# Designing a minibinder against a putative nickel-responsive regulator

A methionine on one of the target's helices was the most distinctive residue of this site, a greasy spot among charged side chains and histidines, next to an exposed strand edge. The target was a putative nickel-responsive regulator from Planctomycetota, possibly just one domain of it.

Target sequence: MGVVRFSVSLEGELLDQFNRYCSEQRFATRSEAVRQLLRERLTTHAWHSDCRDAAGTLTLVYDHHRPMLRDQLMELQHQHNDLVVSTLHAHLTHDICLEVILLRGPAGRLQQLAAQLRGLKGIFKGELVMAAADEATLAQTHSHRHETEDGSHAATAHHHEHGRDQARARGTRNSHPHE

Starting 74-residue minibinder: DDDSPVVVHHFRGGFLYYAMIVKLDGRIRIRLFKYPNTPEIRKEVESLFDQAYDLFDNGEDIDEVVDELYELQQ

The predicted pose of the binder on its target:
Amino acid sequence: MGVVRFSVSLEGELLDQFNRYCSEQRFATRSEAVRQLLRERLTTHAWHSDCRDAAGTLTLVYDHHRPMLRDQLMELQHQHNDLVVSTLHAHLTHDICLEVILLRGPAGRLQQLAAQLRGLKGIFKGELVMAAADEATLAQTHSHRHETEDGSHAATAHHHEHGRDQARARGTRNSHPHE
Amino acid sequence: DDDSPVVVHHFRGGFLYYAMIVKLDGRIRIRLFKYPNTPEIRKEVESLFDQAYDLFDNGEDIDEVVDELYELQQ
Repeated sequence: MGVVRFSVSLEGELLDQFNRYCSEQRFATRSEAVRQLLRERLTTHAWHSDCRDAAGTLTLVYDHHRPMLRDQLMELQHQHNDLVVSTLHAHLTHDICLEVILLRGPAGRLQQLAAQLRGLKGIFKGELVMAAADEATLAQTHSHRHETEDGSHAATAHHHEHGRDQARARGTRNSHPHE
Repeated sequence: DDDSPVVVHHFRGGFLYYAMIVKLDGRIRIRLFKYPNTPEIRKEVESLFDQAYDLFDNGEDIDEVVDELYELQQ
């Protein structure tokens, strides 16, 4: 049950950038940094868009003085309320609002909702941070292929007959608990 | 020693729940509200929270708006 090792060759400039990144982000080891980068990237990779159980936060910064914007934000959240766990709203300044929306659901739907919200007129910044909540999906991605040349086989990764410990359909598919 | 209101909302079971957190004179108060999740109520509640923010920003008392928020729950 141990950690698997591998090695890579990097250009010196890239390694320098990576070392600086590790220092700035305060990682204890380069191995820990690599694991986090891989986990983040694979969660946002195209095959992860099929992930049915993702979690994330969407941070929005916007103009307080746009009354229609508040209505639009609330309406979009209502329309996708099966994805919205909770939303925190605060004023950073007299003119600037911060809204942090805690999300749970299929990765593709979270990405679509984030795009809709970020695209509203008056949003200064919209940042989605997302991670897979499905241990089996994350483990399957790590181990199942090096199909780097053709990522189209993501669909085959969820066949349970191949011994994957994928959660049953209940675990990744939400009914609408507050509809 | 005052902080602008922070509002959290949550959708559940056809209802819209809010928590409004205010720090005023060194004390933190948390007020809870529950509403039917209808377009008319959502719009009115959001407008009242906006009014509370504006009054607080101007150093004015928000109690009347808080009373309206409670009354709207009926």

Every structure and binding outcome here was a computed prediction, with no experimental affinity data behind it.

The binder's first strand initially paired with target T87 and H89, while its first helix ran past target H78, M74 and R70 toward H91 and H94. All mutations were in the binder, each variant being built on the current lead and compared with it.

## The strand edge and the neighbouring helix

H9R/P39L changed a strand histidine that touched target M74, Q77 and T87, and a helix proline with no steady contact. Modelled in complex with the target, the variant was seemingly a much stronger binder, and it became the current lead. The pose shifted: R9 formed a salt bridge with target E99, and L39 packed against target H78. Binder F11 left the target helix and gained a backbone hydrogen bond to target V85. Charge pairing and new packing could both have helped, but this variant could not separate them.

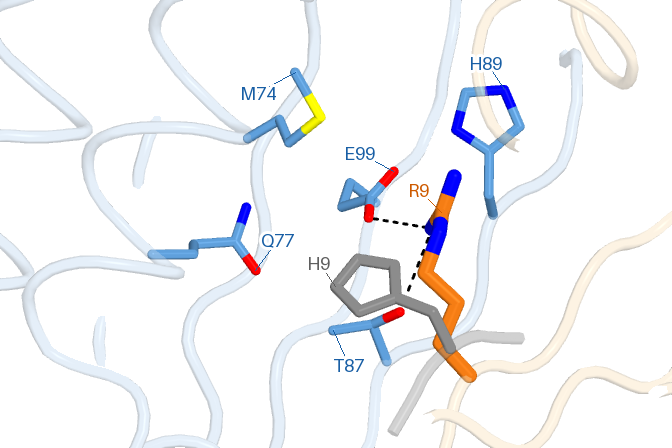
H9R near target M74, Q77, T87, H89 and E99, with the old side chain gray, the new one orange and target residues blue. Only one of the repeated predictions is pictured each time, with dashes for its possible hydrogen bonds; the discussion ignores those that don't recur across predictions.

E46D shortened a helix glutamate that rested against target M74. The model indicated essentially unaltered binding, so the lead stayed. D46 only grazed the methionine, suggesting that this contact mattered little here.

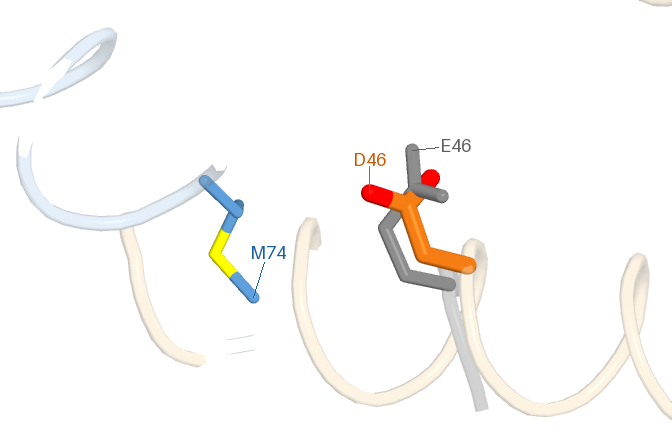
E46D beside target M74.

F11P replaced a residue that packed against target V84 and S86 and hydrogen-bonded to V85 through its backbone. The binder bearing it was predicted to stick less well than the current lead. P11 kept only the V84 contact. Proline has no backbone NH and fits strands poorly, which probably cost the pairing with V85.

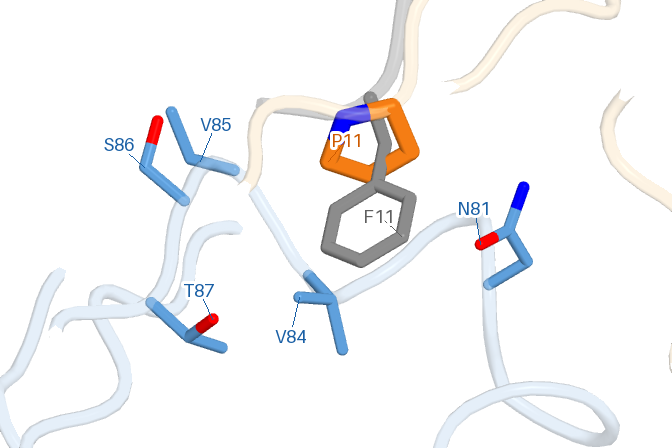
F11P beside target N81, V84, V85, S86 and T87.

F11P/E46D altered both that strand residue and the glutamate touching target M74. In the model this was seemingly a far weaker binder. No reliable pose emerged, so there were no contacts to explain why the pair fared worse than either mutation alone.

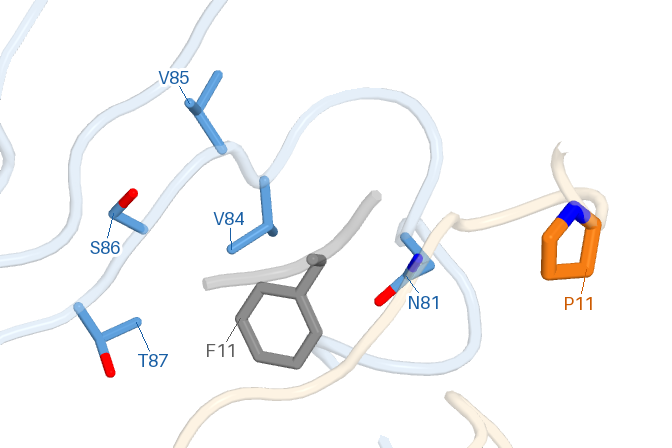
F11P near target N81 and V84 to T87, with the variant laid onto the earlier design's pose.

R9E reversed the charge of the residue that hydrogen-bonded to target T87 and paired with E99. The prediction was impaired binding. E9 held on to T87 but lost the salt bridge, and placing one acid near another was probably unfavorable too.

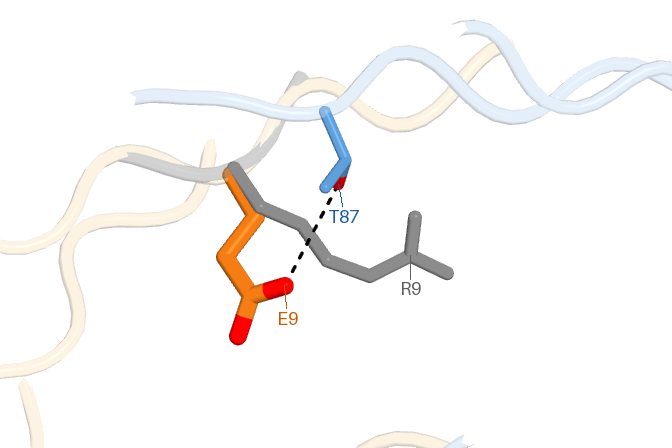
R9E beside target T87, with the old binder laid onto the new pose.

F11P/Y53F changed the phenylalanine at target V84 to S86 and a helix tyrosine lying against target H64 and H91. This binder was expected to hold less well than the current lead. P11 touched target V84 and V85 without the backbone bond, while F53 packed against H89 and H91. Since F11P alone had been unfavorable, the effect of removing the tyrosine's hydroxyl remained unclear.

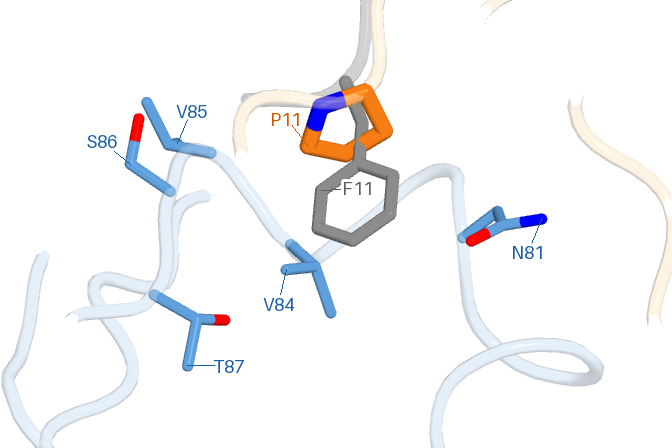
F11P, from the F11P/Y53F variant, beside target N81 and V84 to T87.

## The helix behind the interface

F49L changed a helix residue with no steady target contact. The modelled variant was seemingly a stronger binder and became the current lead, carrying H9R/P39L/F49L. L49 made no steady contact either, but binder Y53 traded target H64 for H89, and binder F11 reached target N81. The benefit was presumably indirect, perhaps from how the helix settled against the rest of the binder.

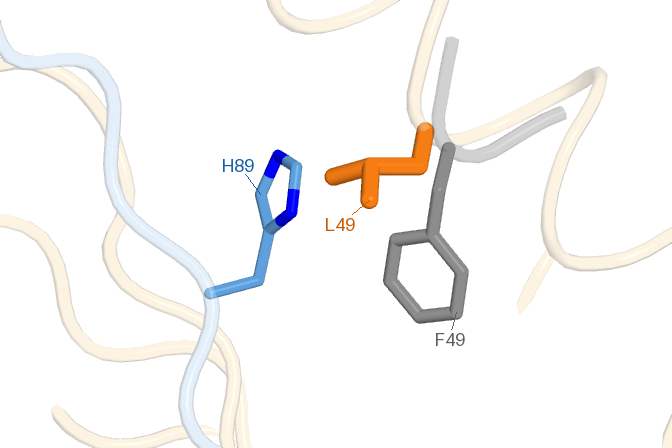
F49L, shown with target H89.

## The strand facing target V85 to H89

V7I/R9N changed the valine paired with the backbone of target H89 and the arginine bonded to T87 and E99. Modelling pointed to impaired binding. I7 kept its backbone bond, and N9 hydrogen-bonded to target S86 and T87. Losing the E99 salt bridge was the likeliest cause, although the two mutations were not separated.

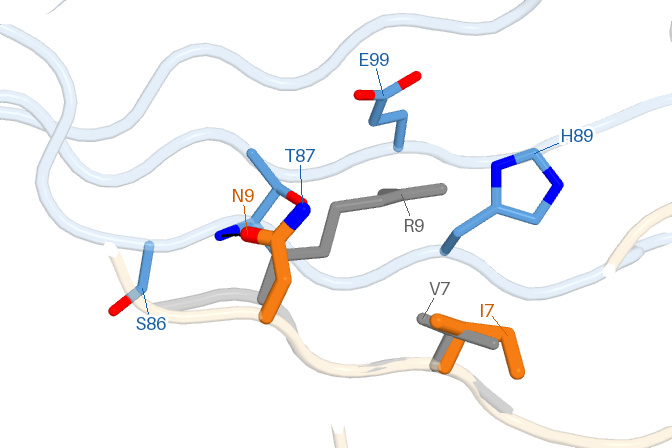
R9N and V7I along target S86, T87, H89 and E99.

R9M/R42M replaced the arginine at target T87 and E99, along with a helix arginine lying against target M74. The resulting binder was predicted to stick less well than the current lead. M42 packed against target M74 and H78, while M9 retained only the backbone bond to T87. Extra packing apparently did not make up for the lost polar contacts.

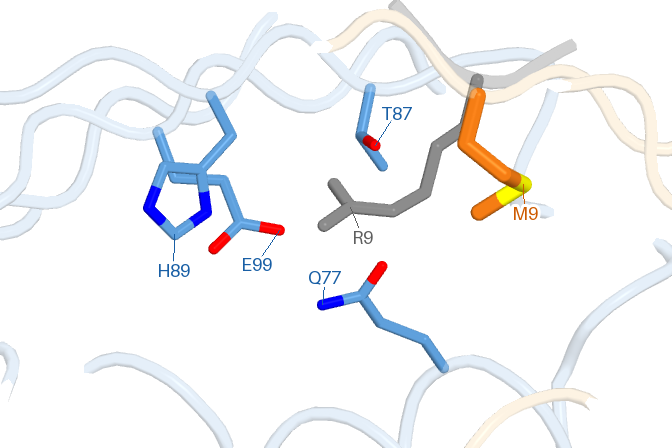
R9M near target Q77, T87, H89 and E99.

V7T put a hydroxyl on the valine whose backbone bonded to target H89. The modelled complex suggested a weaker binder. That bond survived, so the contacts did not explain the result. A more polar side chain may have packed less comfortably.

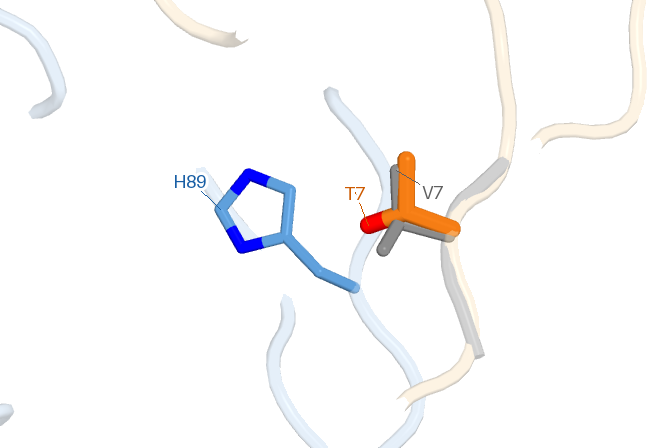
V7T beside target H89, with the old binder laid onto the new pose.

H10F replaced a histidine that hydrogen-bonded to target S86 and the backbone of V85. Predicted binding was impaired. F10 merely lay against S86. Phenylalanine supplies a ring without the polar nitrogens, which this spot seemed to need.

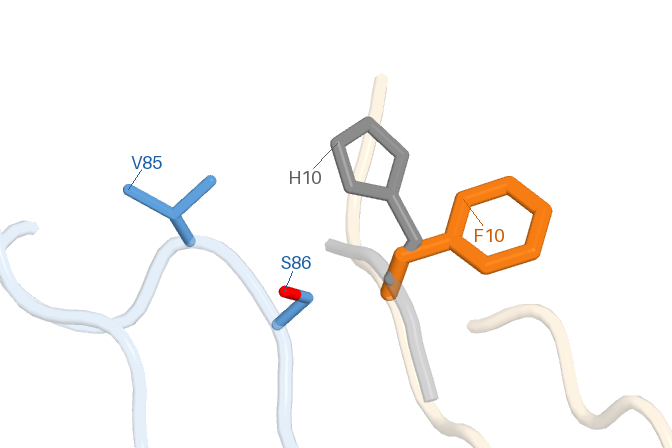
H10F beside target V85 and S86.

R9S cut back the arginine that engaged target T87 and E99. The binder carrying it was expected to attach less well than the current lead. S9 hydrogen-bonded to T87 but was short and uncharged. As with the other replacements, keeping T87 apparently did not compensate for losing E99.

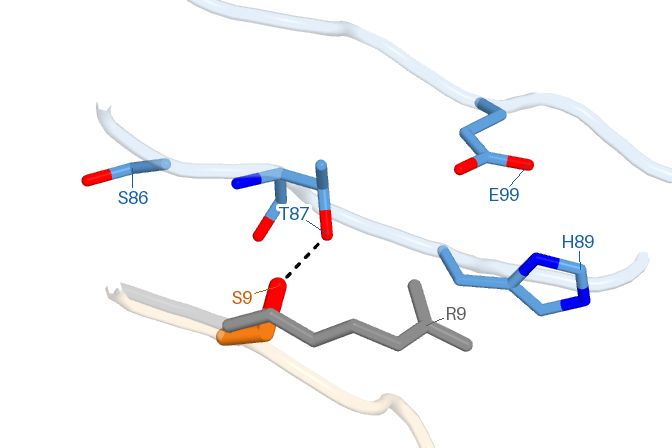
R9S near target S86, T87, H89 and E99.

## The helix facing the target's histidines and methionine

Y53V removed the ring that packed against target H89 and H91. In the modelled complex it was seemingly a weaker binder. V53 hardly reached H91, and binder D57 lost its hydrogen bond to target H94. A small branched side chain probably could not cover the histidines as a flat ring did.

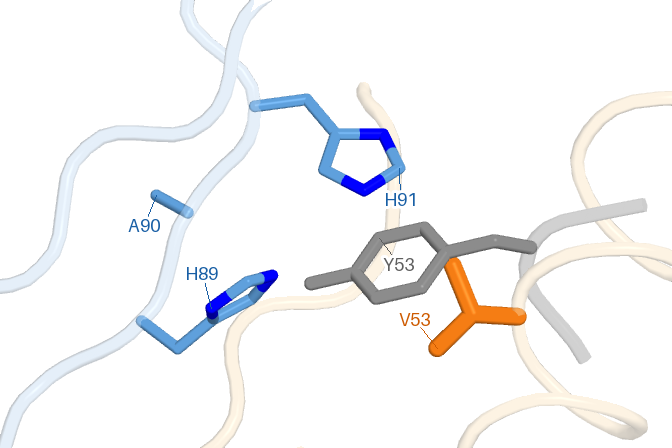
Y53V near target H89, A90 and H91.

R42S shortened the arginine lying against target M74. The calculation indicated impaired binding. S42 only brushed the methionine, and binder K43 lost its packing there too. The arginine's long hydrocarbon stem had probably helped cover this nonpolar spot.

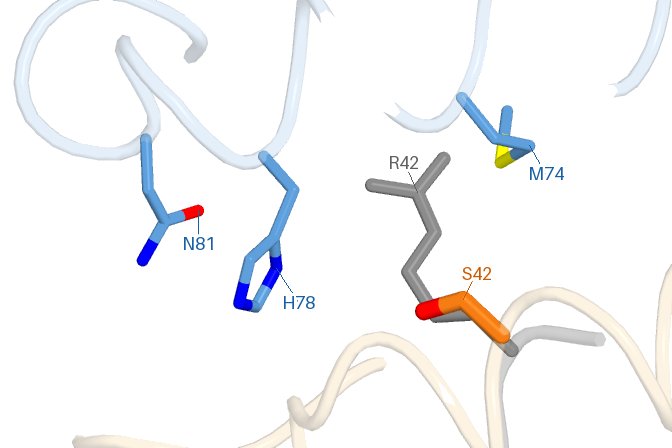
R42S near target M74, H78 and N81.

E46D was tried again, now alongside L49, where E46 barely reached target M74. This binder was predicted to stick better than the current lead and replaced it. D46 formed a salt bridge with target R70 and packed against M74. The shorter acid seemingly suited the geometry after F49L, although the same mutation had made no clear difference before it.

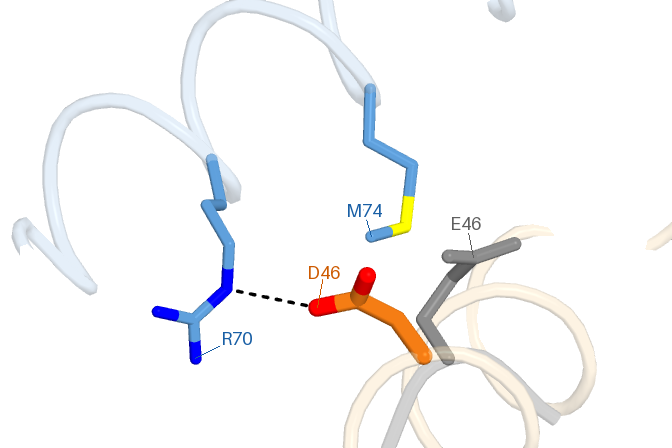
E46D beside target R70 and M74.

## Across the strand, loop and helix

R9H restored the starting histidine in place of the arginine bonded to target T87 and E99. The modelled variant was seemingly a far weaker binder. H9 only skimmed target S86 and T87, losing both the salt bridge and the backbone bond. Histidine is shorter and mostly neutral, and this single reversion supported a major role for R9.

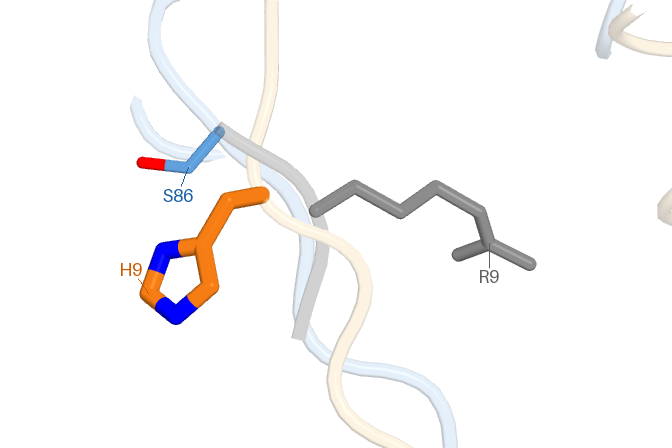
R9H near target S86, with the old binder laid onto the new pose.

N37D/L39P changed a loop asparagine hydrogen-bonded to target N81 and the leucine packed against target M74, E75 and H78. The model reported greatly impaired binding. D37 bonded to H78 instead, P39 made no steady contact, and binder F11 lost target V84 and V85. Removing the leucine plausibly unseated this end of the interface, but N37D may have shared the blame.

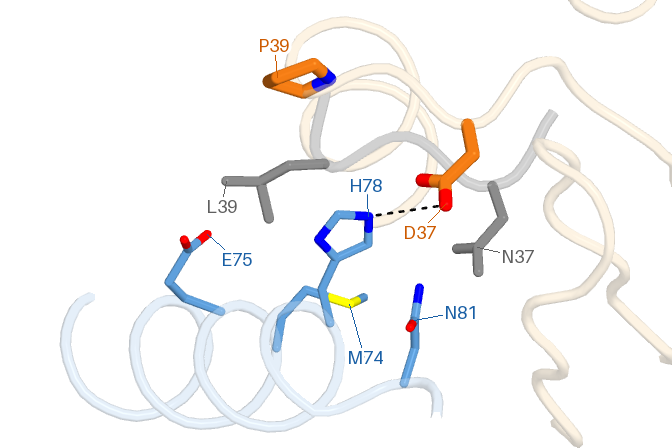
L39P and N37D near target M74, E75, H78 and N81.

V6I enlarged a strand residue that only grazed target L88, H89 and A90. The binder bearing it was expected to stick about as well as the current lead, which was kept. I6 made the same marginal contacts, so the added carbon apparently found nothing to fill.

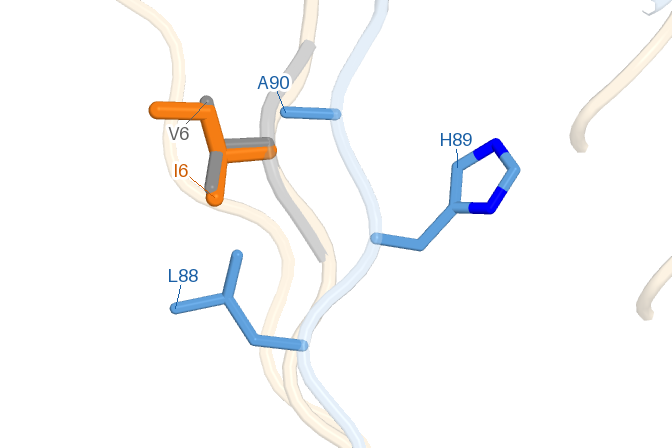
V6I near target L88, H89 and A90.

## What this target wants from a binder

The best design carried H9R/P39L/F49L/E46D. It had a confidently modelled interface and was predicted to bind far better than the starting design.

Final sequence: DDDSPVVVRHFRGGFLYYAMIVKLDGRIRIRLFKYPNTLEIRKEVDSLLDQAYDLFDNGEDIDEVVDELYELQQ

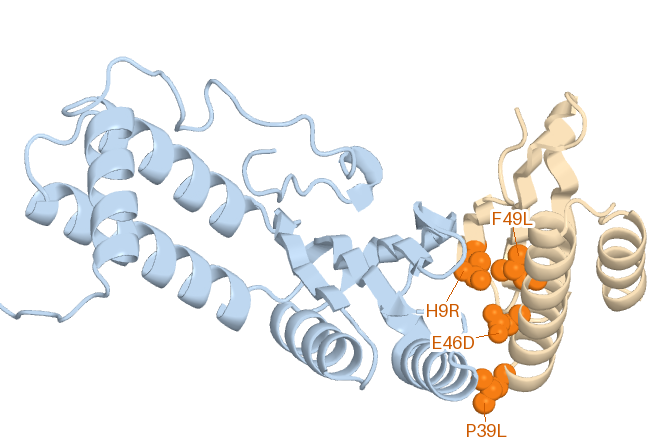
The whole final complex, with the target pale blue, the binder pale orange and side chains that differ from the start as orange spheres.

The predictions favored a binder strand paired through positions 7, 9 and 11 with the backbone of target H89, T87 and V85. Position 9 had the clearest preference, a long, positive arginine reaching target E99. Position 10 favored histidine's hydrogen bonds, and position 7 favored valine over threonine.

On the binder helix, the favored design covered target M74, E75 and H78 with nonpolar L39 and the long side chains of R42 and K43, the lysine also pairing with E75. The acids D46 and D50 met target R70, with aspartate at 46 helping only once leucine occupied 49. An aromatic ring at 53 covered target H89 and H91, while binder N37 and D57 hydrogen-bonded to target N81 and H94, respectively.

The predictions argued against proline at binder position 11, acidic or neutral residues at 9, phenylalanine at 10, small side chains at 42 or 53, and the N37D/L39P pair.